Scientist: The target is an HTH marR-type domain-containing protein from Bacillales.

Target sequence: MNDENTVAHKLMIALRQLHRAQWQRSSEGNKPSEMTLMLSIGRHMKFKKEGPKVSEISRYLGLTPPTVTQLINSLEAKSMVERQADPTDRRVVRVLLTEQGKAVTRRAMVHRDASLQKLVEYLGEEESNQLADLLLKVHQFAQENPPPDLDRLQMNGDEKLD

Starting nanobody, numbered sequentially along the chain: QVQLVESGGGLVQAGGSLRLSCAASGSNSFFDSMGWYRQAPGKQRELVAVIDYLFPAFYADSVEGRSTISSDNAKNTVYLQLSSLKPEDTAVYYCNAQSTLYWGGTEELDYWGQGTQVTVSS

Colleague: Every structure here is computed, and every verdict on binding comes from a prediction, not a measurement.

Scientist: The first round is Pro56Asn in the binder's CDR2, where proline rests against the target's Tyr60. What happens?

Colleague: The modelled interface improves, so this becomes the parent sequence. Asn56 still meets Tyr60, but the pose shifts, and the binder's Phe55 leaves the target's Ser40 and Arg43 for His139 and Gln143. Removing proline's backbone constraint may let the loop settle differently.

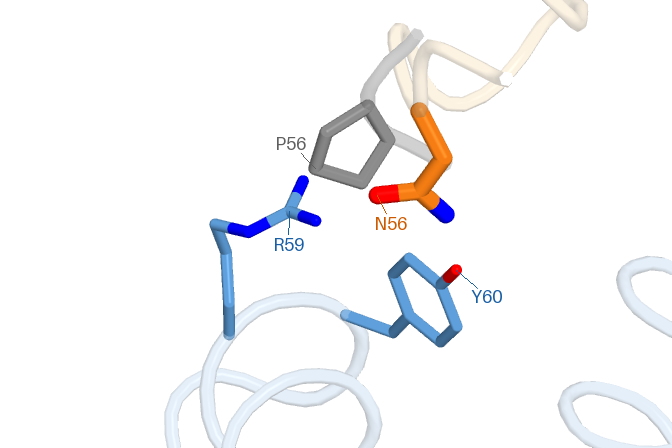
Pro56Asn near the target's Arg59 and Tyr60, with the old side chain gray, the new one orange and target residues blue. Throughout, dashed lines are the polar contacts of just the one model drawn; only those that persist from model to model count as bonds in the text.

Scientist: Next door, Phe55 now lies against those two target residues. What about Phe55Lys?

Colleague: It comes out far behind in the prediction. Lys55 finds no lasting partner, and the pose moves, bringing the binder's Tyr53 onto the target's Leu136. A flexible, charged chain probably cannot replace the ring's broad surface.

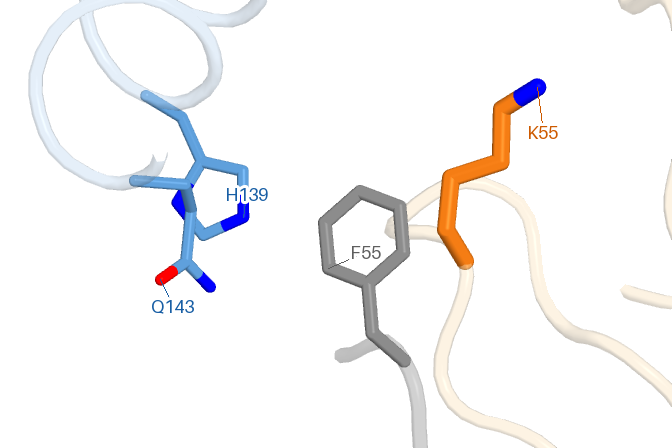
Phe55Lys with the target's His139 and Gln143.

Scientist: In CDR1, Ser33 only grazes the target's Phe47. How does Ser33Pro fare?

Colleague: It is predicted to destabilize the complex. Pro33 brushes the target's Arg43 in a shifted pose. Despite new polar contacts elsewhere, the binder's Phe30 loses Leu136 and its Phe55 loses His139 and Gln143. Proline may restrict this loop unfavorably.

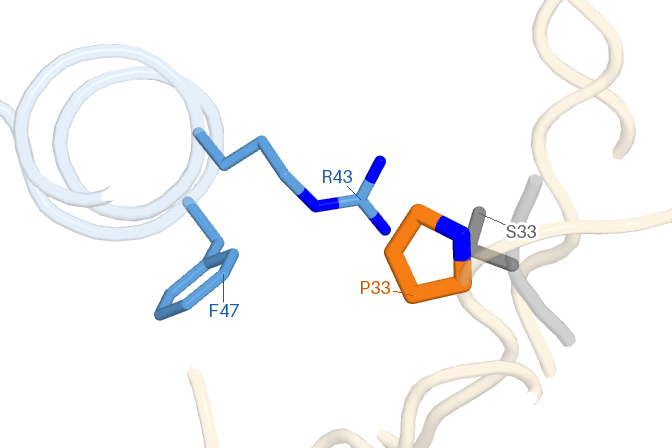
Ser33Pro with the target's Arg43 and Phe47.

Scientist: And Tyr53His in CDR2, where tyrosine makes glancing contact with the target's Arg43?

Colleague: The modelled interface deteriorates. His53 has no steady partner, and the pose shifts again. So slight a contact hardly explains the loss; tyrosine might help shape the loop.

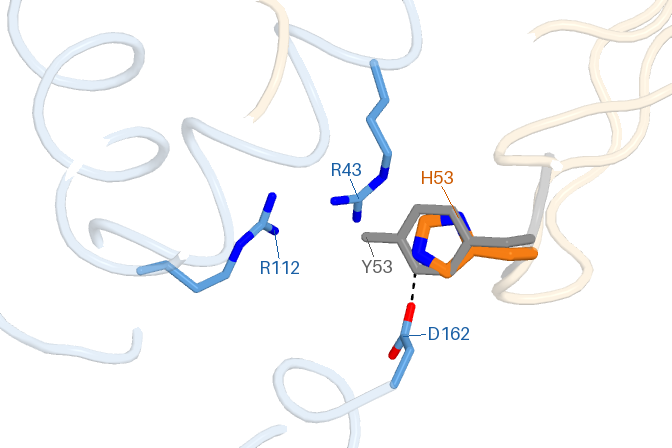
Tyr53His with the target's Arg43, Arg112 and Asp162.

Scientist: Gly104 in CDR3 has no persistent contact with the target. What does Gly104Thr do?

Colleague: It is predicted to boost binding and is carried forward. Thr104 has no partner either, and the binder's Phe55 loses Gln143, so contacts don't explain the gain. Threonine could limit the loop's flexibility.

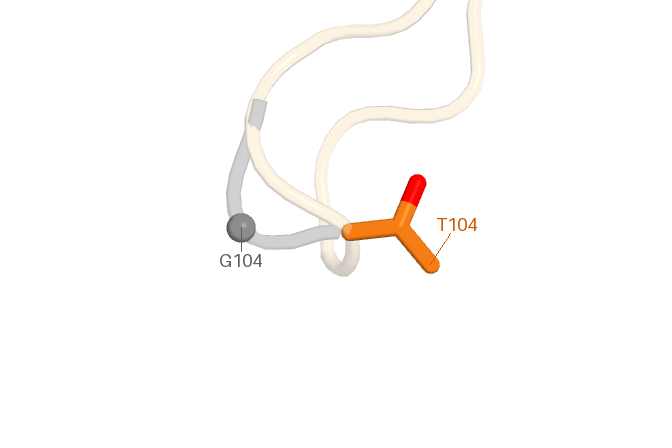
Gly104Thr, with the old binder laid onto the new pose and no target residue close enough to draw.

Scientist: Beside it, Trp103 covers the target's Asp113, Ala114 and Gln117. What follows from Trp103Val?

Colleague: Valine comes out ahead in the prediction and joins the parent sequence. It only skims Asp113, but the binder's Thr100 gains a hydrogen bond to the target's Lys46, and Ser33 settles against Phe47, which the binder's Leu47 releases. Less bulk may let the neighbors seat better.

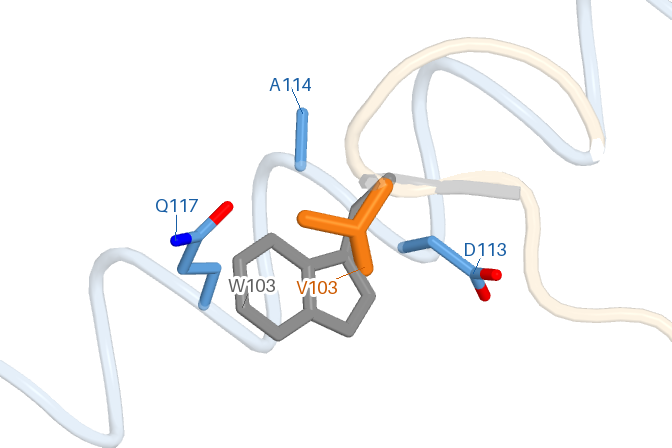
Trp103Val with the target's Asp113, Ala114 and Gln117.

Scientist: Val50 in CDR2 sits against the target's Phe47. How about Val50Phe?

Colleague: The prediction puts it behind. Phe50 meets the same ring and gains nothing else, so the extra bulk may simply fit poorly.

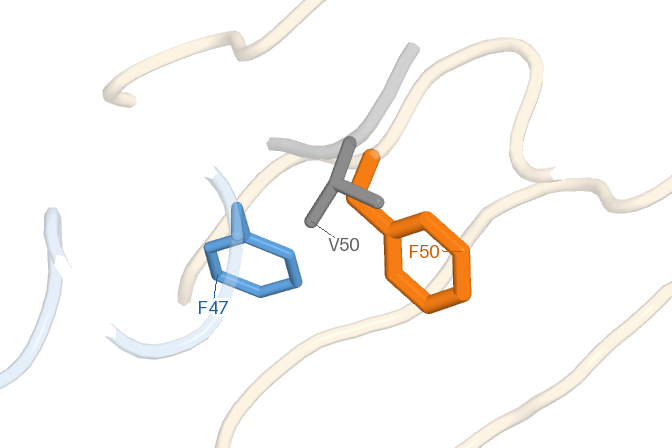
Val50Phe with the target's Phe47.

Scientist: Next is Tyr102Arg in CDR3. Tyrosine lies along the target's Met109, Val110 and Asp113, with a backbone hydrogen bond to Asp113.

Colleague: That is predicted to diminish binding. Arg102 forms a salt bridge with Asp113, but the nonpolar contacts and hydrogen bond disappear. The target's Lys46 also trades the binder's Thr100 for Gln98 and Glu108. An exposed charge pair apparently cannot repay the lost packing.

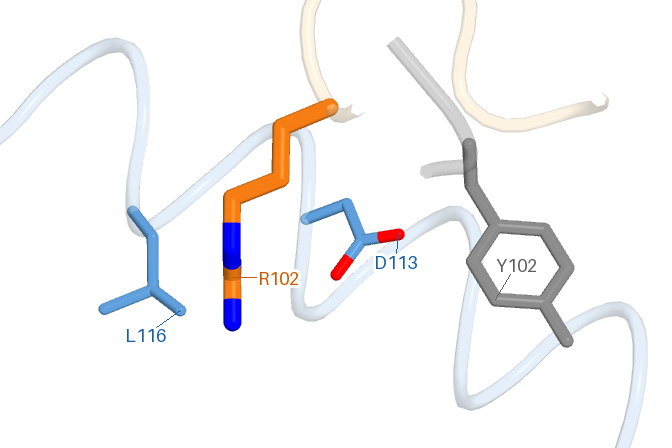
Tyr102Arg with the target's Asp113 and Leu116, the old binder laid onto the new pose.

Scientist: Suppose Tyr102Phe comes with Asn56Pro. Tyr102 has those same partners, and Asn56 touches the target's Tyr60.

Colleague: The modelled interface deteriorates sharply. Pro56 keeps Tyr60, but Phe102 retains only packing against Asp113, and the binder's Phe55 moves from His139 to Tyr60. Proline was already less favored here, so the missing hydroxyl cannot be assigned the blame.

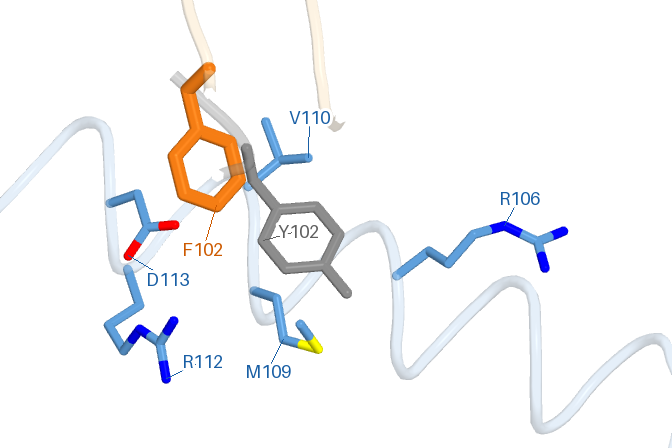
Tyr102Phe with the target's Arg106, Met109, Val110, Arg112 and Asp113.

Scientist: Tyr59 in CDR2 makes a backbone hydrogen bond to the target's Lys48. Does Tyr59Arg matter?

Colleague: The prediction is essentially unchanged, and tyrosine stays. Arg59 makes the same bond, as one might expect when the main chain supplies it.

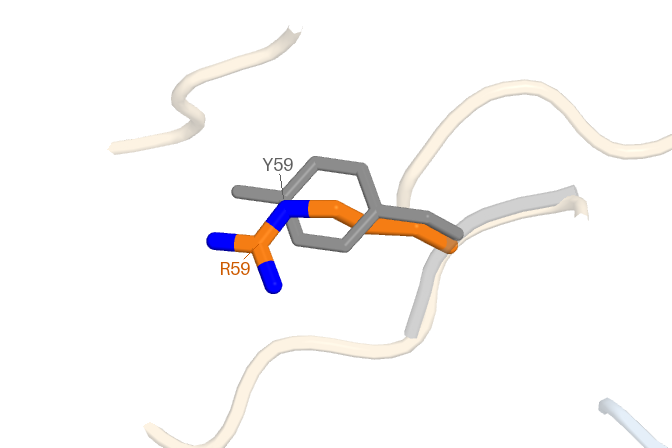
Tyr59Arg, with no target residue close enough to draw.

Scientist: Now Asn56Lys with Thr106Ser. Asn56 rests on the target's Tyr60, and Thr106 in CDR3 hydrogen-bonds to its Arg106.

Colleague: Together they are predicted to destabilize the complex. Ser106 keeps its bond, and Lys56 even adds one to Tyr60's backbone, though the binder's Ser33 loses Phe47. Lysine near the target's Arg59 could be unfavorable, but the two mutations aren't separated.

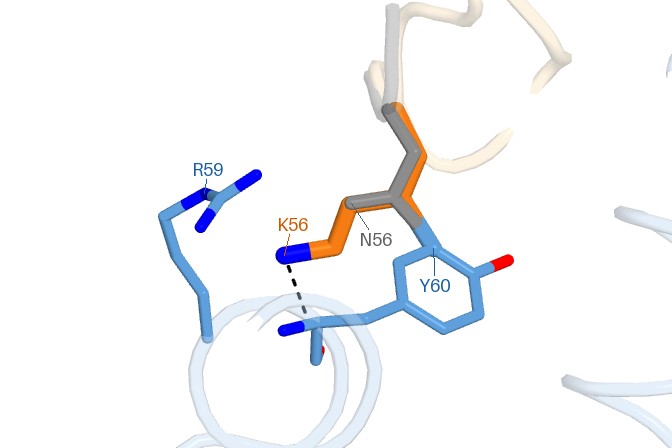
Asn56Lys with the target's Arg59 and Tyr60.

Scientist: What about Asp32Asn in CDR1, where aspartate lightly touches the target's Lys46?

Colleague: It falls behind in the prediction. Asn32 has no steady contact, although the binder's Gln98 gains a hydrogen bond to Lys46. The negative charge probably suits this basic patch even without a firm salt bridge.

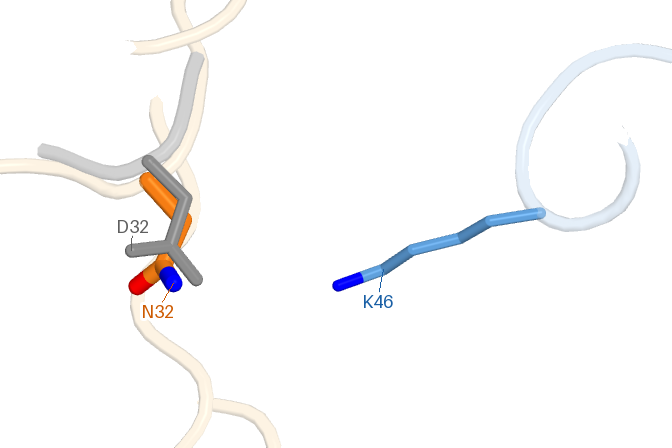
Asp32Asn with the target's Lys46.

Scientist: Phe58 in CDR2 nestles among the target's His44, Phe47 and Tyr60. How does Phe58Trp compare?

Colleague: It comes out about level in the prediction, so phenylalanine remains. Trp58 also reaches Arg43 and Lys48 and hydrogen-bonds to His44 and Tyr60, while the binder's Ser33 loses Phe47. The cost of accommodating it may offset those additions.

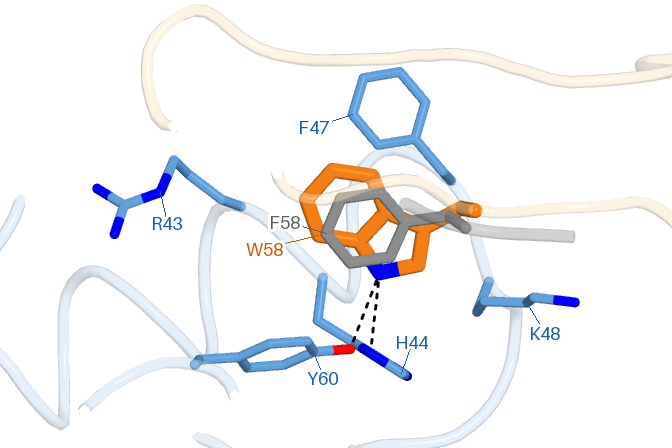
Phe58Trp with the target's Arg43, His44, Phe47, Lys48 and Tyr60.

Scientist: Then Gln98Ile with Tyr102Arg, both in CDR3. Gln98 brushes the target's Lys46 and Phe47, while Tyr102 covers Met109, Val110 and Asp113.

Colleague: The pair is predicted to diminish binding. Ile98 remains peripheral, Arg102 has no stable partner, and the binder's Thr100 and Thr106 lose their hydrogen bonds. Arginine lost ground alone, making it the likelier cause.

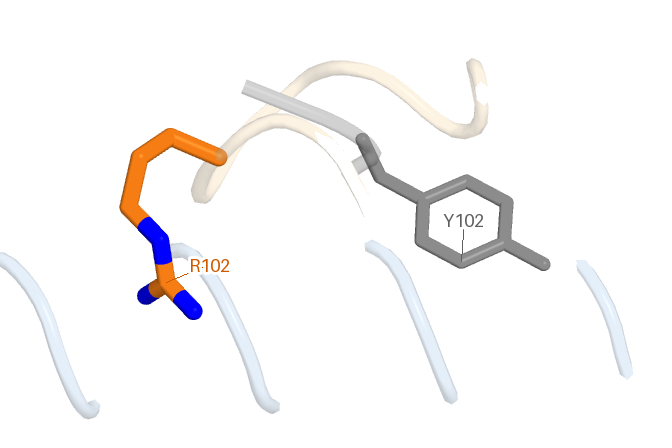
Tyr102Arg, with the old binder laid onto the new pose and no target residue close enough to draw.

Scientist: And Val50Thr with Phe58Val? Both original residues touch the target's Phe47, and Phe58 also meets His44 and Tyr60.

Colleague: The modelled interface holds roughly steady, and the parent sequence stands. Thr50 keeps Phe47, while Val58 touches His44 and Lys48. The binder's Phe30 loses Leu136, but its Leu47 and Gln98 close in on Phe47, perhaps compensating for the missing ring.

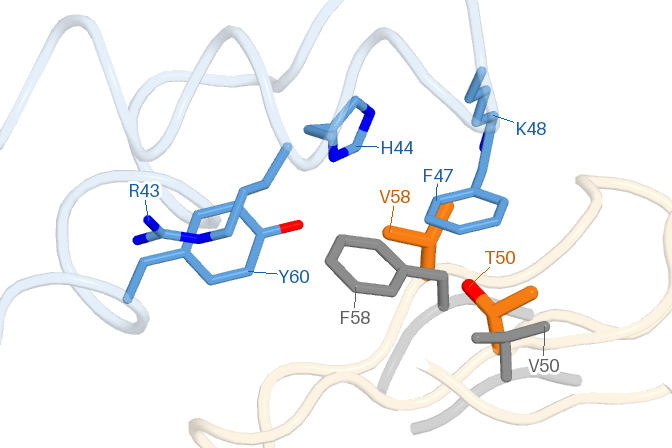
Phe58Val and Val50Thr with the target's Arg43, His44, Phe47, Lys48 and Tyr60.

Scientist: What of Phe30Leu with Phe58Tyr? Phe30 in CDR1 leans on the target's Leu136, and Phe58 on His44, Phe47 and Tyr60.

Colleague: They are predicted to stabilize the complex, and both are kept. Each new residue has the same partners as before, so contacts don't explain the gain. A subtler improvement in fit is possible, but neither mutation can take sole credit.

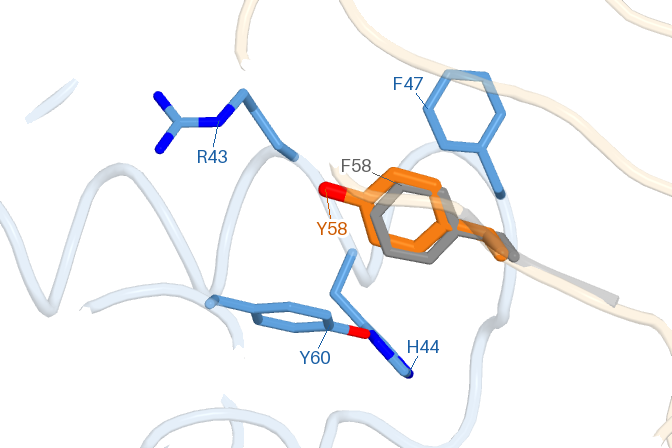
Phe58Tyr with the target's Arg43, His44, Phe47 and Tyr60.

Scientist: Which design is best overall?

Colleague: That last one, carrying Phe30Leu, Pro56Asn, Phe58Tyr, Trp103Val and Gly104Thr. It comes out far ahead of the start in the prediction, with a confidently modelled interface.

Final sequence: QVQLVESGGGLVQAGGSLRLSCAASGSNSLFDSMGWYRQAPGKQRELVAVIDYLFNAYYADSVEGRSTISSDNAKNTVYLQLSSLKPEDTAVYYCNAQSTLYVTGTEELDYWGQGTQVTVSS

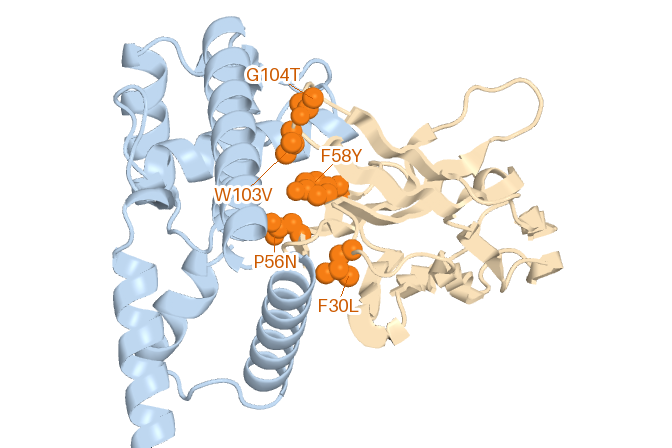
The final complex, with the target pale blue, the binder pale orange and side chains that differ from the start as orange spheres.

Scientist: So what does this target want from a binder?

Colleague: The predictions favor phenylalanine at binder position 55 against the target's His139, and tyrosine at 102 along its Met109, Val110 and Asp113. The target's His44, Phe47 and Tyr60 are served by a compact residue at binder position 50, asparagine at 56 and tyrosine at 58, though 58 tolerates varied sizes. The binder's Leu30 supplies a nonpolar contact to Leu136. In CDR3, valine is favored over tryptophan at 103, and threonine over glycine at 104.

Around these, the binder's Asp52 and Asp61 form salt bridges with the target's Arg43 and Lys48, though neither was varied, and its Thr100 and Thr106 hydrogen-bond to Lys46 and Arg106. Asp32 and Tyr53 appear worth keeping despite their light contacts.

The predictions argue against proline at 33 or 56, phenylalanine at 50, and long positive side chains in place of the rings at 55 and 102. An extra salt bridge or hydrogen bond does not by itself mean better predicted binding.